A binder for this site on the chi subunit of DNA polymerase III, from Pseudomonadota, faces a mixed chemical problem. Two tryptophans and a proline present nonpolar rings, while an arginine, aspartates and loop backbone nearby offer charges and hydrogen bonds. Covering the rings can release water, but covering a polar group carries a cost unless it gains a new partner.

The target sequence is: MSRFDFYHLQRSTLEDALPRLLARVRKGDQRAVVMAGSPERVDGLNSLLWTFDAGSWLPHGTARDGDGADQPVWLTIDEENPNGAEVLVLTDGVWPSDPARFARILLLFDGGDDSAVARARGHWKAMRENGHELHYWQQDERGGWEEKARAAADPGPSKS

The starting design, a 93-residue helical minibinder, is: SLLEAEREKEEAEELRREVEEELDKLEDELDINDAFHLMVKAQRAAEKLGAGEPIIRLAASIAASGDRISREEARELFAEFFEEIDELIEEAQ

Predicted starting complex, target first:
């Protein structure tokens, strides 16, 4: 059983939201895997994490860099967890075969893409039916995240 | 512990040396992605010394150089980083 946070990107881009969310994960002393849709996206996010202007610094690495076990944030296109992360961040519409291997999943999806929104709704329904804890976030006019829906964890009679 | 701190220092020295060796092998220019790749070892050296500030300055300088960095400019930027790391290694007794 895991916690899923669905971030509906409307007023900000992935490039605006991702570093802030990762900074919160790291402030909580947790590790993250960021799963992206292409090697080109990994390169772009890698450059972003070296250069974004936040109050904190996000040590990170990619498969090109190696030493996955030493990386607090791991950027990849593969379904893997070389750094022992508790948090999985999903971008670009990717969905791994078993996201619930992670304790917490952050799904960032493009609110301007109807297909992305439809897929996110499908994932919400499936994860709710599996009894996971769910939180749904949208941005207010000032760019802050506002929780618009939630579902409490429901362990139910069985997952088998 | 004092033994753990001594190991971290030795690992930082080795990582710092490896970065310098890779940089010295370059022929002409680095693209920015190659520079960021070299910086991962530099980042690890800084982390083992408990100091992120040198790597933050290096990353900002590399990003300001654009998509490509001449070998001479890269050597100057990394040399500043190496000096900061070497001072930290000497202070970590």
């Amino acid at each position: 059983m895991s916690r899923f946070d669905f971030y509906h990107l409307q007023r900000s881009t992935l490039e605006d939201a991702l570093p802030r969310l990762l900074a919160r994960v790291r402030k909580g002393d947790q590790r993250a895997v960021v799963m992206a849709g292409s090697p080109e996206r990994v390169d772009g996010l890698n450059s972003l994490l070296w250069t974004f202007d936040a109050g904190s610094w996000l040590p990170h690495g990619t498969a090109r860099d190696g030493d996955g076990a030493d990386q607090p944030v791991w950027l990849t296109i593969d379904e893997e967890n070389p750094n022992g992360a508790e948090v999985l961040v999903l971008t670009d519409g990717v969905w791994p075969s078993d996201p619930a291997r992670f304790a917490r999943i952050l799904l960032l999806f493009d609110g301007g893409d109807d297909s992305a929104v439809a897929r996110a709704r499908g994932h919400w329904k499936a994860m709710r039916e599996n009894g996971h804890e769910l939180h749904y976030w949208q941005q207010d006019e000032r760019g802050g995240w506002e929780e618009k829906a939630r579902a409490a964890a429901d362990p139910g009679p069985s997952k088998s | 512990s004092l033994l753990e701190a001594e190991r971290e220092k030795e690992e930082a020295e080795e990582l710092r040396r490896e970065v310098e060796e890779e940089l010295d092998k370059l022929e002409d220019e680095l693209d920015i992605n190659d520079a960021f790749h070299l910086m991962v070892k530099a980042q690890r050296a800084a982390e083992k010394l408990g100091a992120g500030e040198p790597i933050i300055r290096l990353a900002a300088s590399i990003a300001a150089s654009g998509d490509r960095i001449s070998r001479e400019e890269a050597r100057e930027l990394f040399a500043e980083f190496f000096e900061e790391i070497d001072e930290l290694i000497e202070e970590a007794q």

All structures and outcomes here are computed, with each verdict resting on the score of a predicted interface and none on an experiment.

At the start, the binder's second helix supplies most of the contacts, and its third helix reaches target W57. Each candidate makes substitutions in the running best, initially this starting design, and is compared with it.

## Candidate 1

What happens with M to D at position 39 and I to A at position 55? The modelled interface deteriorates sharply, and the start remains the running best. Binder M39 rests against target W50, which binder I55 only grazes, whereas the candidate has no reliable placement on the target. A carboxylate beside an indole ring and a shortened neighbour could both strip away nonpolar cover, but their effects cannot be separated.

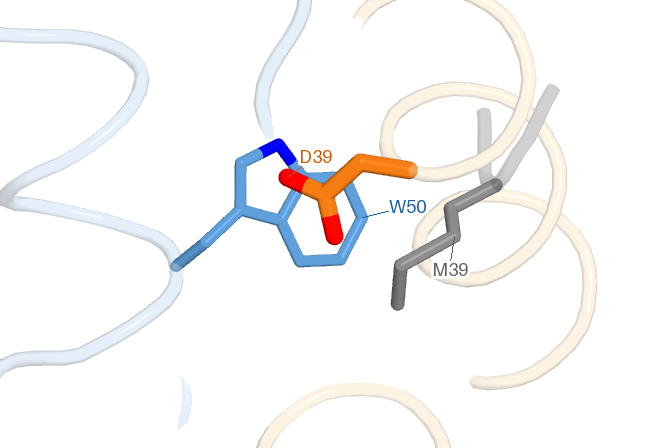
M to D at position 39 near target W50, overlaid on the earlier pose, with the old side chain gray, the new one orange and the target blue. Each close-up shows one of several predicted models, with close polar atoms joined by dashes; the text goes by what most predictions agree on, which may be fewer bonds.

## Candidate 2

How does the binder fare with R to E at position 44 and I to L at position 55? It is far inferior by the score. Binder R44 forms salt bridges with target D67 and D70, and the model cannot settle on a pose for the variant. Setting a negative charge against two aspartates is a plausible cause, though the leucine near target W50 may contribute.

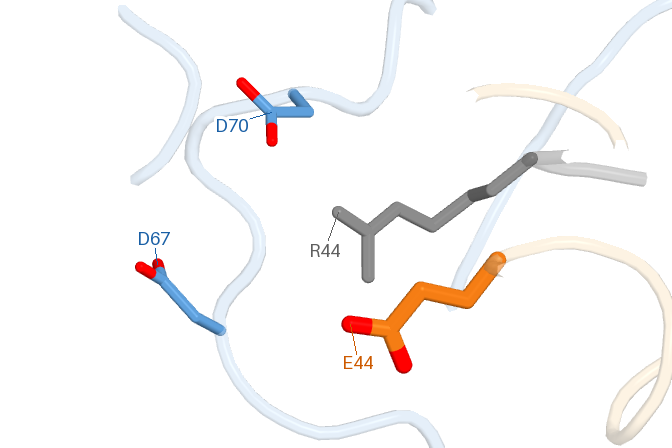
R to E at position 44, with target D67 and D70.

## Candidate 3

What does M to K at position 39 do alone? It is expected to reduce affinity greatly. The methionine's contact with target W50 gives way to an uncertain pose. Lysine is similarly long and flexible, so the likely difficulty is its charged tip, which prefers water to a tightly packed space.

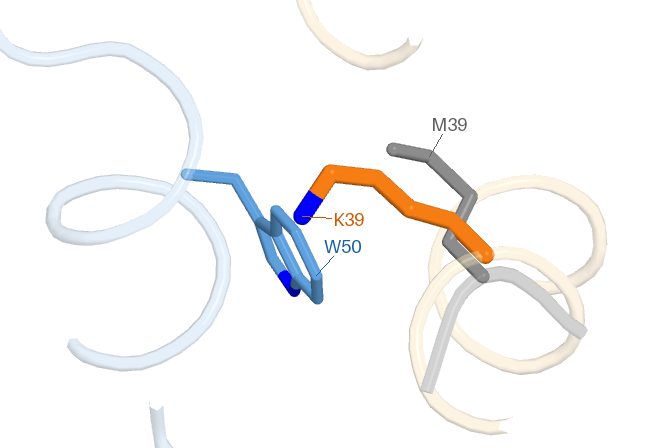
M to K at position 39, overlaid on the earlier pose beside target W50.

## Candidate 4

What follows from H to E at position 37 together with V to Y at position 40? The modelled interface deteriorates badly, leaving no dependable pose. Binder H37 lies against target R64 and hydrogen-bonds to D65, which binder V40 also touches. Glutamate might repel that aspartate and tyrosine might crowd it, and either could be responsible.

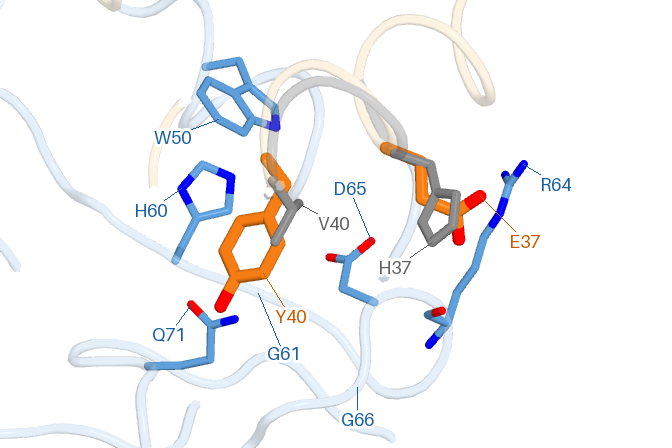
V to Y at position 40 and H to E at position 37, overlaid on the earlier pose near target H60, R64 and D65.

## Candidate 5

What comes of K to R at position 41? The candidate is far superior by the score and becomes the running best. Neither the lysine nor the arginine keeps a steady contact with the target. Elsewhere, binder A46 now meets target W57 and binder I55 settles against W50, while binder R44 loses its salt bridge to D70. The binder may sit slightly differently over the tryptophans, but the contacts do not explain how arginine brings this about.

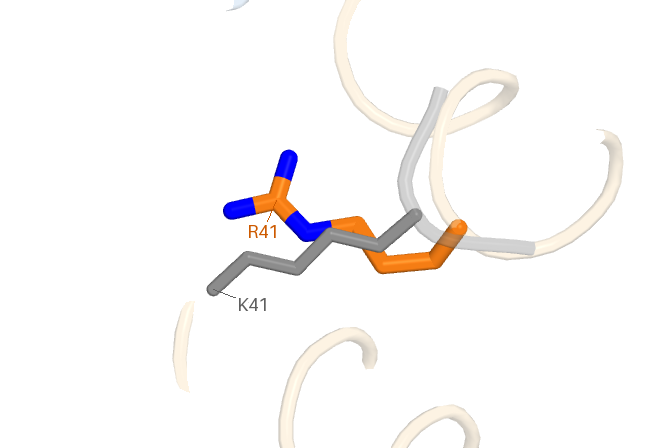
K to R at position 41, with no target residue near enough to draw.

## Candidate 6

With R41 in place, what is the effect of M to Q at position 39? Predicted affinity falls steeply, and the binder's placement becomes uncertain. Glutamine is uncharged and close to methionine in size, yet it offers target W50 a polar amide. Taken with the lysine result, this suggests that the position needs nonpolar character as well as length.

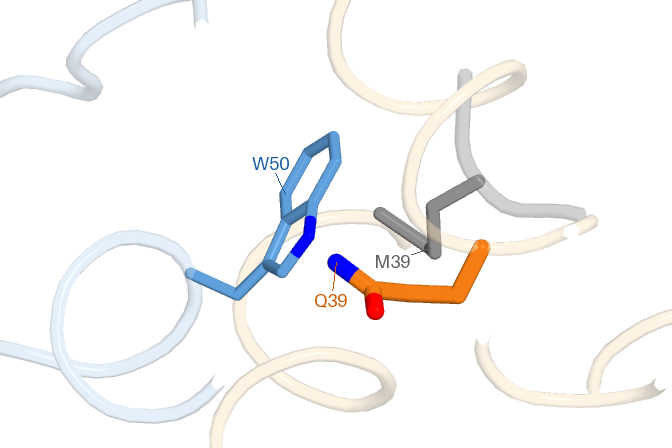
M to Q at position 39, overlaid on the earlier pose next to target W50.

## Candidate 7

How does I to E at position 56 affect the design? The result is inferior by the score. Binder I56 lies along target G55, S56 and W57. The glutamate touches target A54, G55 and W57 and adds hydrogen bonds to the backbone of G55, S56 and W57. Those bonds may not repay the cost of drawing a carboxylate out of water, so extra contacts need not mean a better design.

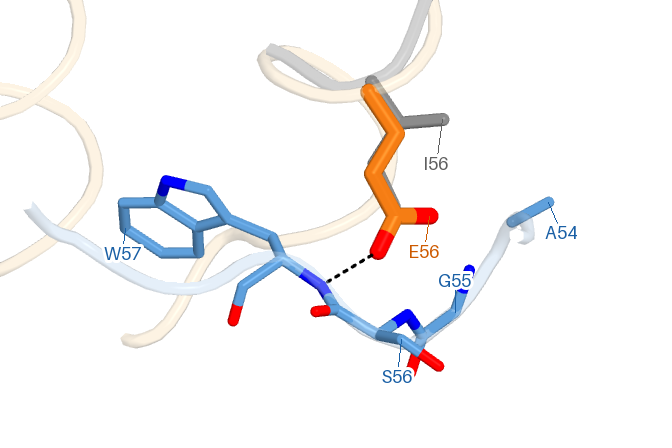
I to E at position 56, with target A54, G55, S56 and W57.

## Candidate 8

What do Q to M at position 43 and E to M at position 47 bring? They are expected to reduce affinity substantially. Binder Q43 touches target W50, W57 and P59 and hydrogen-bonds to W57 and the backbone of H60. Methionine keeps the packing but cannot keep those bonds. At position 47, methionine retains target W57 and loses P59. Binder A46 also leaves W57, while binder N33 gains a hydrogen bond to target S47. The missing glutamine bonds are a likely cause, though the pairing leaves that unproven.

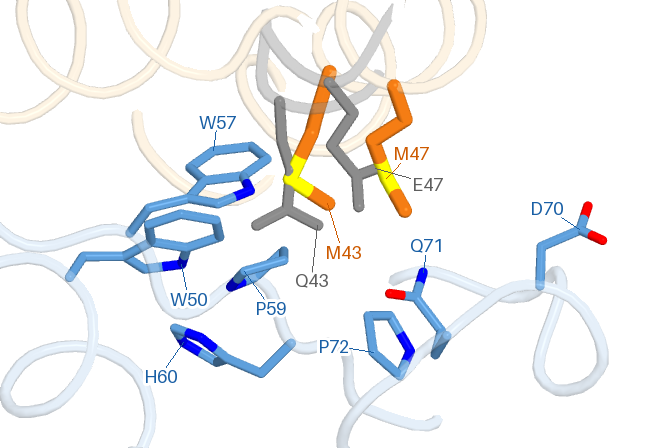
Q to M at position 43 and E to M at position 47, with target W50, W57, P59 and H60.

## Candidate 9

Where does H to Y at position 37 lead? The modelled interface deteriorates severely, and no trustworthy pose emerges. Histidine both leans on target R64 and hydrogen-bonds to D65. Tyrosine also has a ring and a donor, but its hydroxyl lies farther out, perhaps too far for the same arrangement.

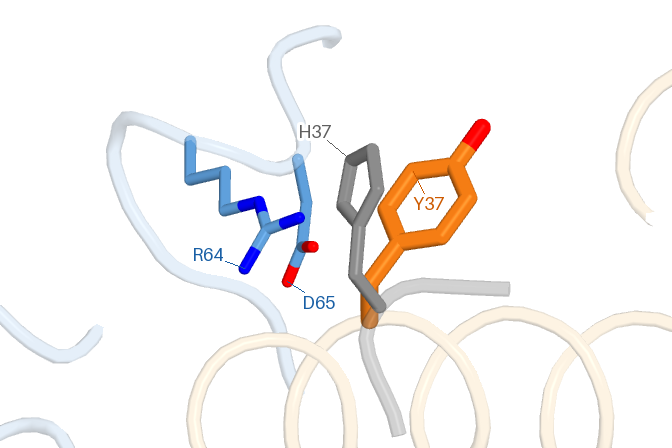
H to Y at position 37, overlaid on the earlier pose by target R64 and D65.

## Candidate 10

And what of H to F at position 37? This candidate is much inferior by the score, again without a settled pose. Phenylalanine could in principle lie against target R64, but its side chain has no donor for D65. Both aromatic replacements point to a need for histidine's compact, polar ring.

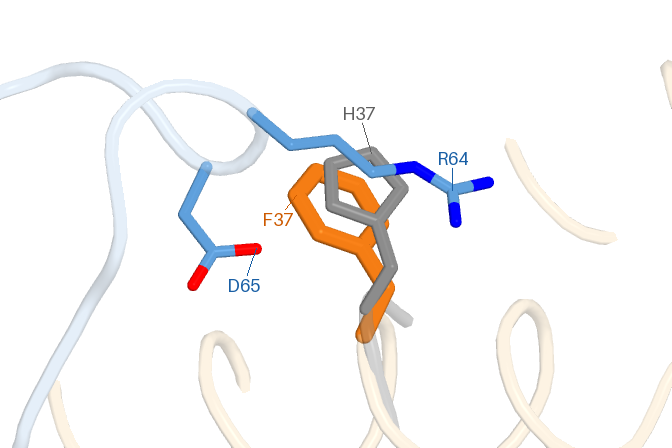
H to F at position 37, overlaid on the earlier pose with target R64 and D65.

## Candidate 11

What results from H to K at position 37 plus M to Y at position 39? A large drop in affinity is predicted, and the model cannot place the binder reliably. Lysine could pair with target D65 but might repel R64, while tyrosine brings a rigid ring to the spot where methionine meets target W50. With both contacts disturbed, neither can be singled out.

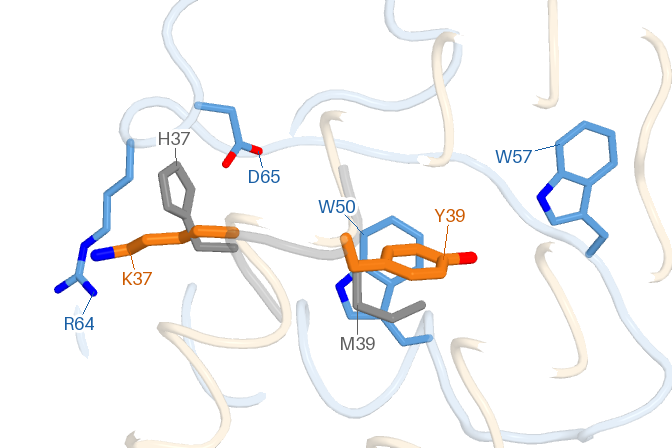
H to K at position 37 and M to Y at position 39, with target W50, W57, R64 and D65.

## Candidate 12

How does H to F at position 37 behave alongside A to E at position 59? The modelled interface deteriorates markedly and has no well-defined pose. Binder A59 touches target W50, so glutamate would put a charge by that ring. However, the phenylalanine alone already has this effect, so little can be learned about position 59.

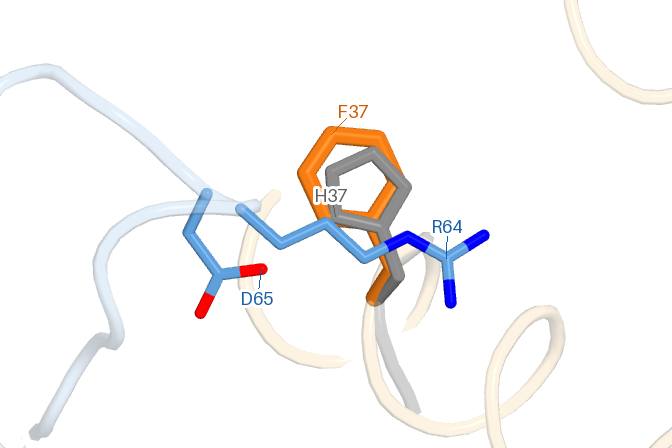
H to F at position 37, overlaid on the earlier pose near target R64 and D65.

## Candidate 13

What happens with M to L at position 39 and G to E at position 52? The pair is expected to reduce affinity. Leucine maintains the contact with target W50, and glutamate rests on target W57, which the glycine only brushes. Binder N33 gains a hydrogen bond to target N46, but binder Q43 loses W50, P59 and its bond to the H60 backbone. The surviving pose fits a nonpolar preference at position 39, though either substitution could have displaced Q43.

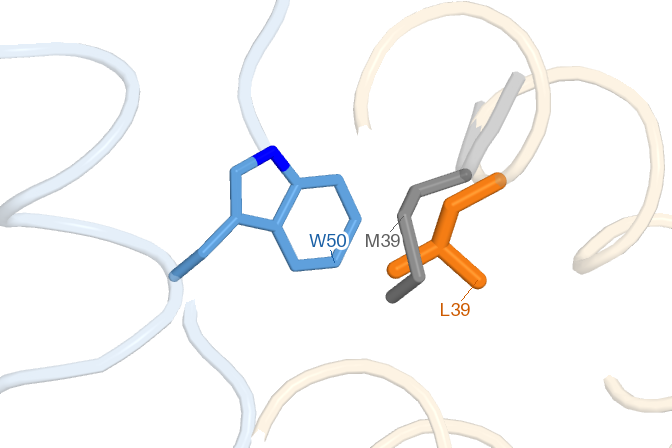
M to L at position 39, with target W50.

## Candidate 14

What is the result of E to R at position 6 and I to M at position 55? The modelled interface improves, and both substitutions enter the running best. Position 6, on the binder's first helix, has no lasting target contact before or after. Methionine touches target W50 and W57 just as isoleucine does, and its flexibility may allow a closer fit. Binder N33 gains a hydrogen bond to target S47, and binder H37 adds one to D43 and a contact with T62, while binder E47 leaves target P59. The credit cannot be divided between the two substitutions.

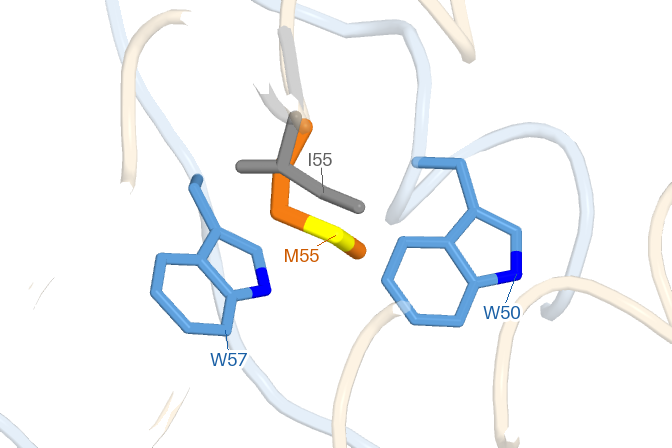
I to M at position 55, with target W50 and W57.

## Candidate 15

What do I to K at position 56 and A to I at position 59 do together? They are expected to enhance affinity, and both are carried forward. Lysine stays against target G55 and S56 but gives up A54. Isoleucine extends alanine's contact with target W50 to W57, plausibly filling space beside both rings, though it is not tested alone. Binder R44 regains target D70 and binder E47 regains P59. Meanwhile, binder N33 loses target D43 and S47, and binder H37 loses its bond to D43.

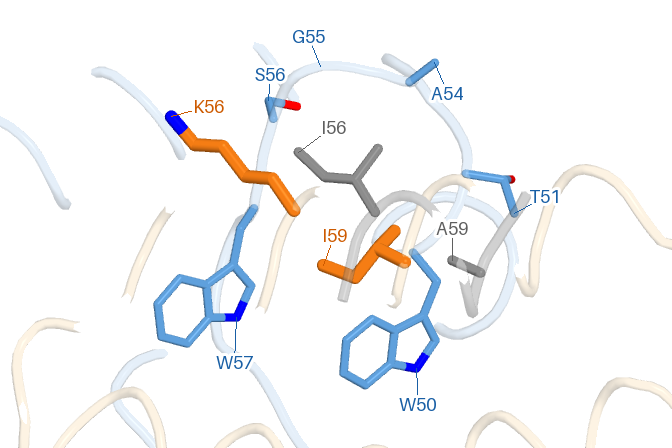
I to K at position 56 and A to I at position 59, with target W50, G55, S56 and W57.

## Candidate 16

How do V to N at position 40 and M to Y at position 55 work out? By the score, the candidate is greatly inferior, and its pose is unresolved. Asparagine replaces a small nonpolar contact with target D65, and tyrosine may be too bulky where methionine meets target W50 and W57. Either could account for the loss.

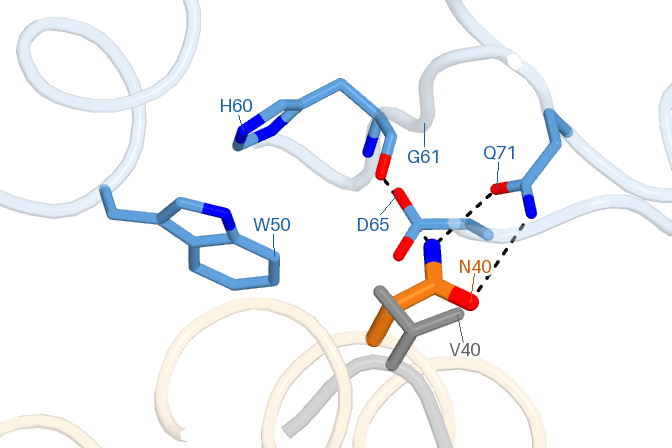
V to N at position 40, with target W50, H60, G61, D65 and Q71.

## Candidate 17

What does A to I at position 63 change? The modelled interface is about as good as before, so the running best keeps alanine. Isoleucine turns a glancing contact with target T51 into real packing, which apparently adds little at this spot.

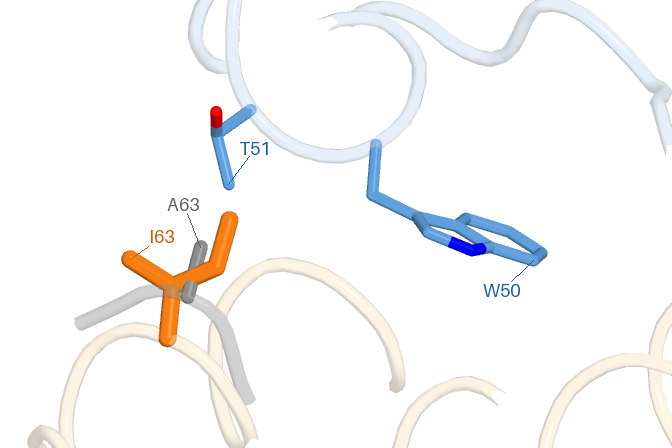
A to I at position 63, with target W50 and T51.

## Candidate 18

What follows from F to M at position 36 and A to L at position 46? Affinity is expected to fall sharply, and no convincing pose remains. Binder F36 covers target S47, W50 and T51, while binder A46 sits against W57. Losing the broad ring, crowding W57 with leucine, or both could explain this.

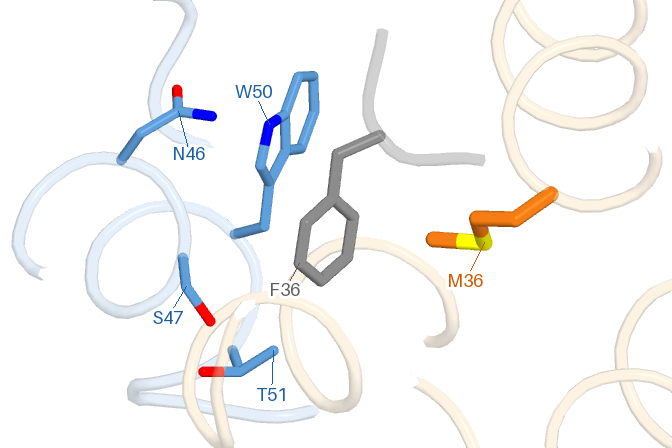
F to M at position 36, overlaid on the earlier pose with target N46, S47, W50 and T51.

## What this target wants

The best design is candidate 15, far superior to the start by the score and with a confidently predicted interface. It carries E to R at position 6, K to R at position 41, I to M at position 55, I to K at position 56 and A to I at position 59.

Its sequence is: SLLEARREKEEAEELRREVEEELDKLEDELDINDAFHLMVRAQRAAEKLGAGEPMKRLIASIAASGDRISREEARELFAEFFEEIDELIEEAQ

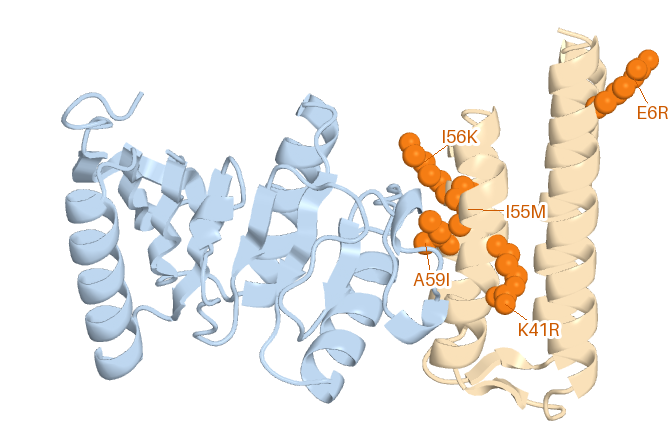
The whole final complex, with the target pale blue, the binder pale orange and the side chains that differ from the start as orange spheres.

The predictions favor nonpolar cover for target W50 and W57, supplied by binder F36, M39, a small A46, M55 and I59. The evidence is clearest at position 39, where lysine and glutamine each undo the modelled pose on their own.

Around that core, they favor well-placed polar groups. Binder H37 hydrogen-bonds to target D65, with V40 alongside, and binder Q43 bonds to target W57, Q71 and the H60 backbone. Binder D34 and R44 pair with target R64 and D70 respectively, binder E47 lies over target W57, P59 and P72, and binder K56 follows the loop at G55 and S56. Arginine at binder position 41 is strongly favored despite having no steady contact.

The predictions argue against polar side chains at binder position 39, larger aromatic rings at 37 and glutamate at 56. On the weaker evidence of paired substitutions, they also discourage reversing the charge at 44, removing the amide at 43, giving up the ring at 36, and adding much bulk at 40, 46 or 55.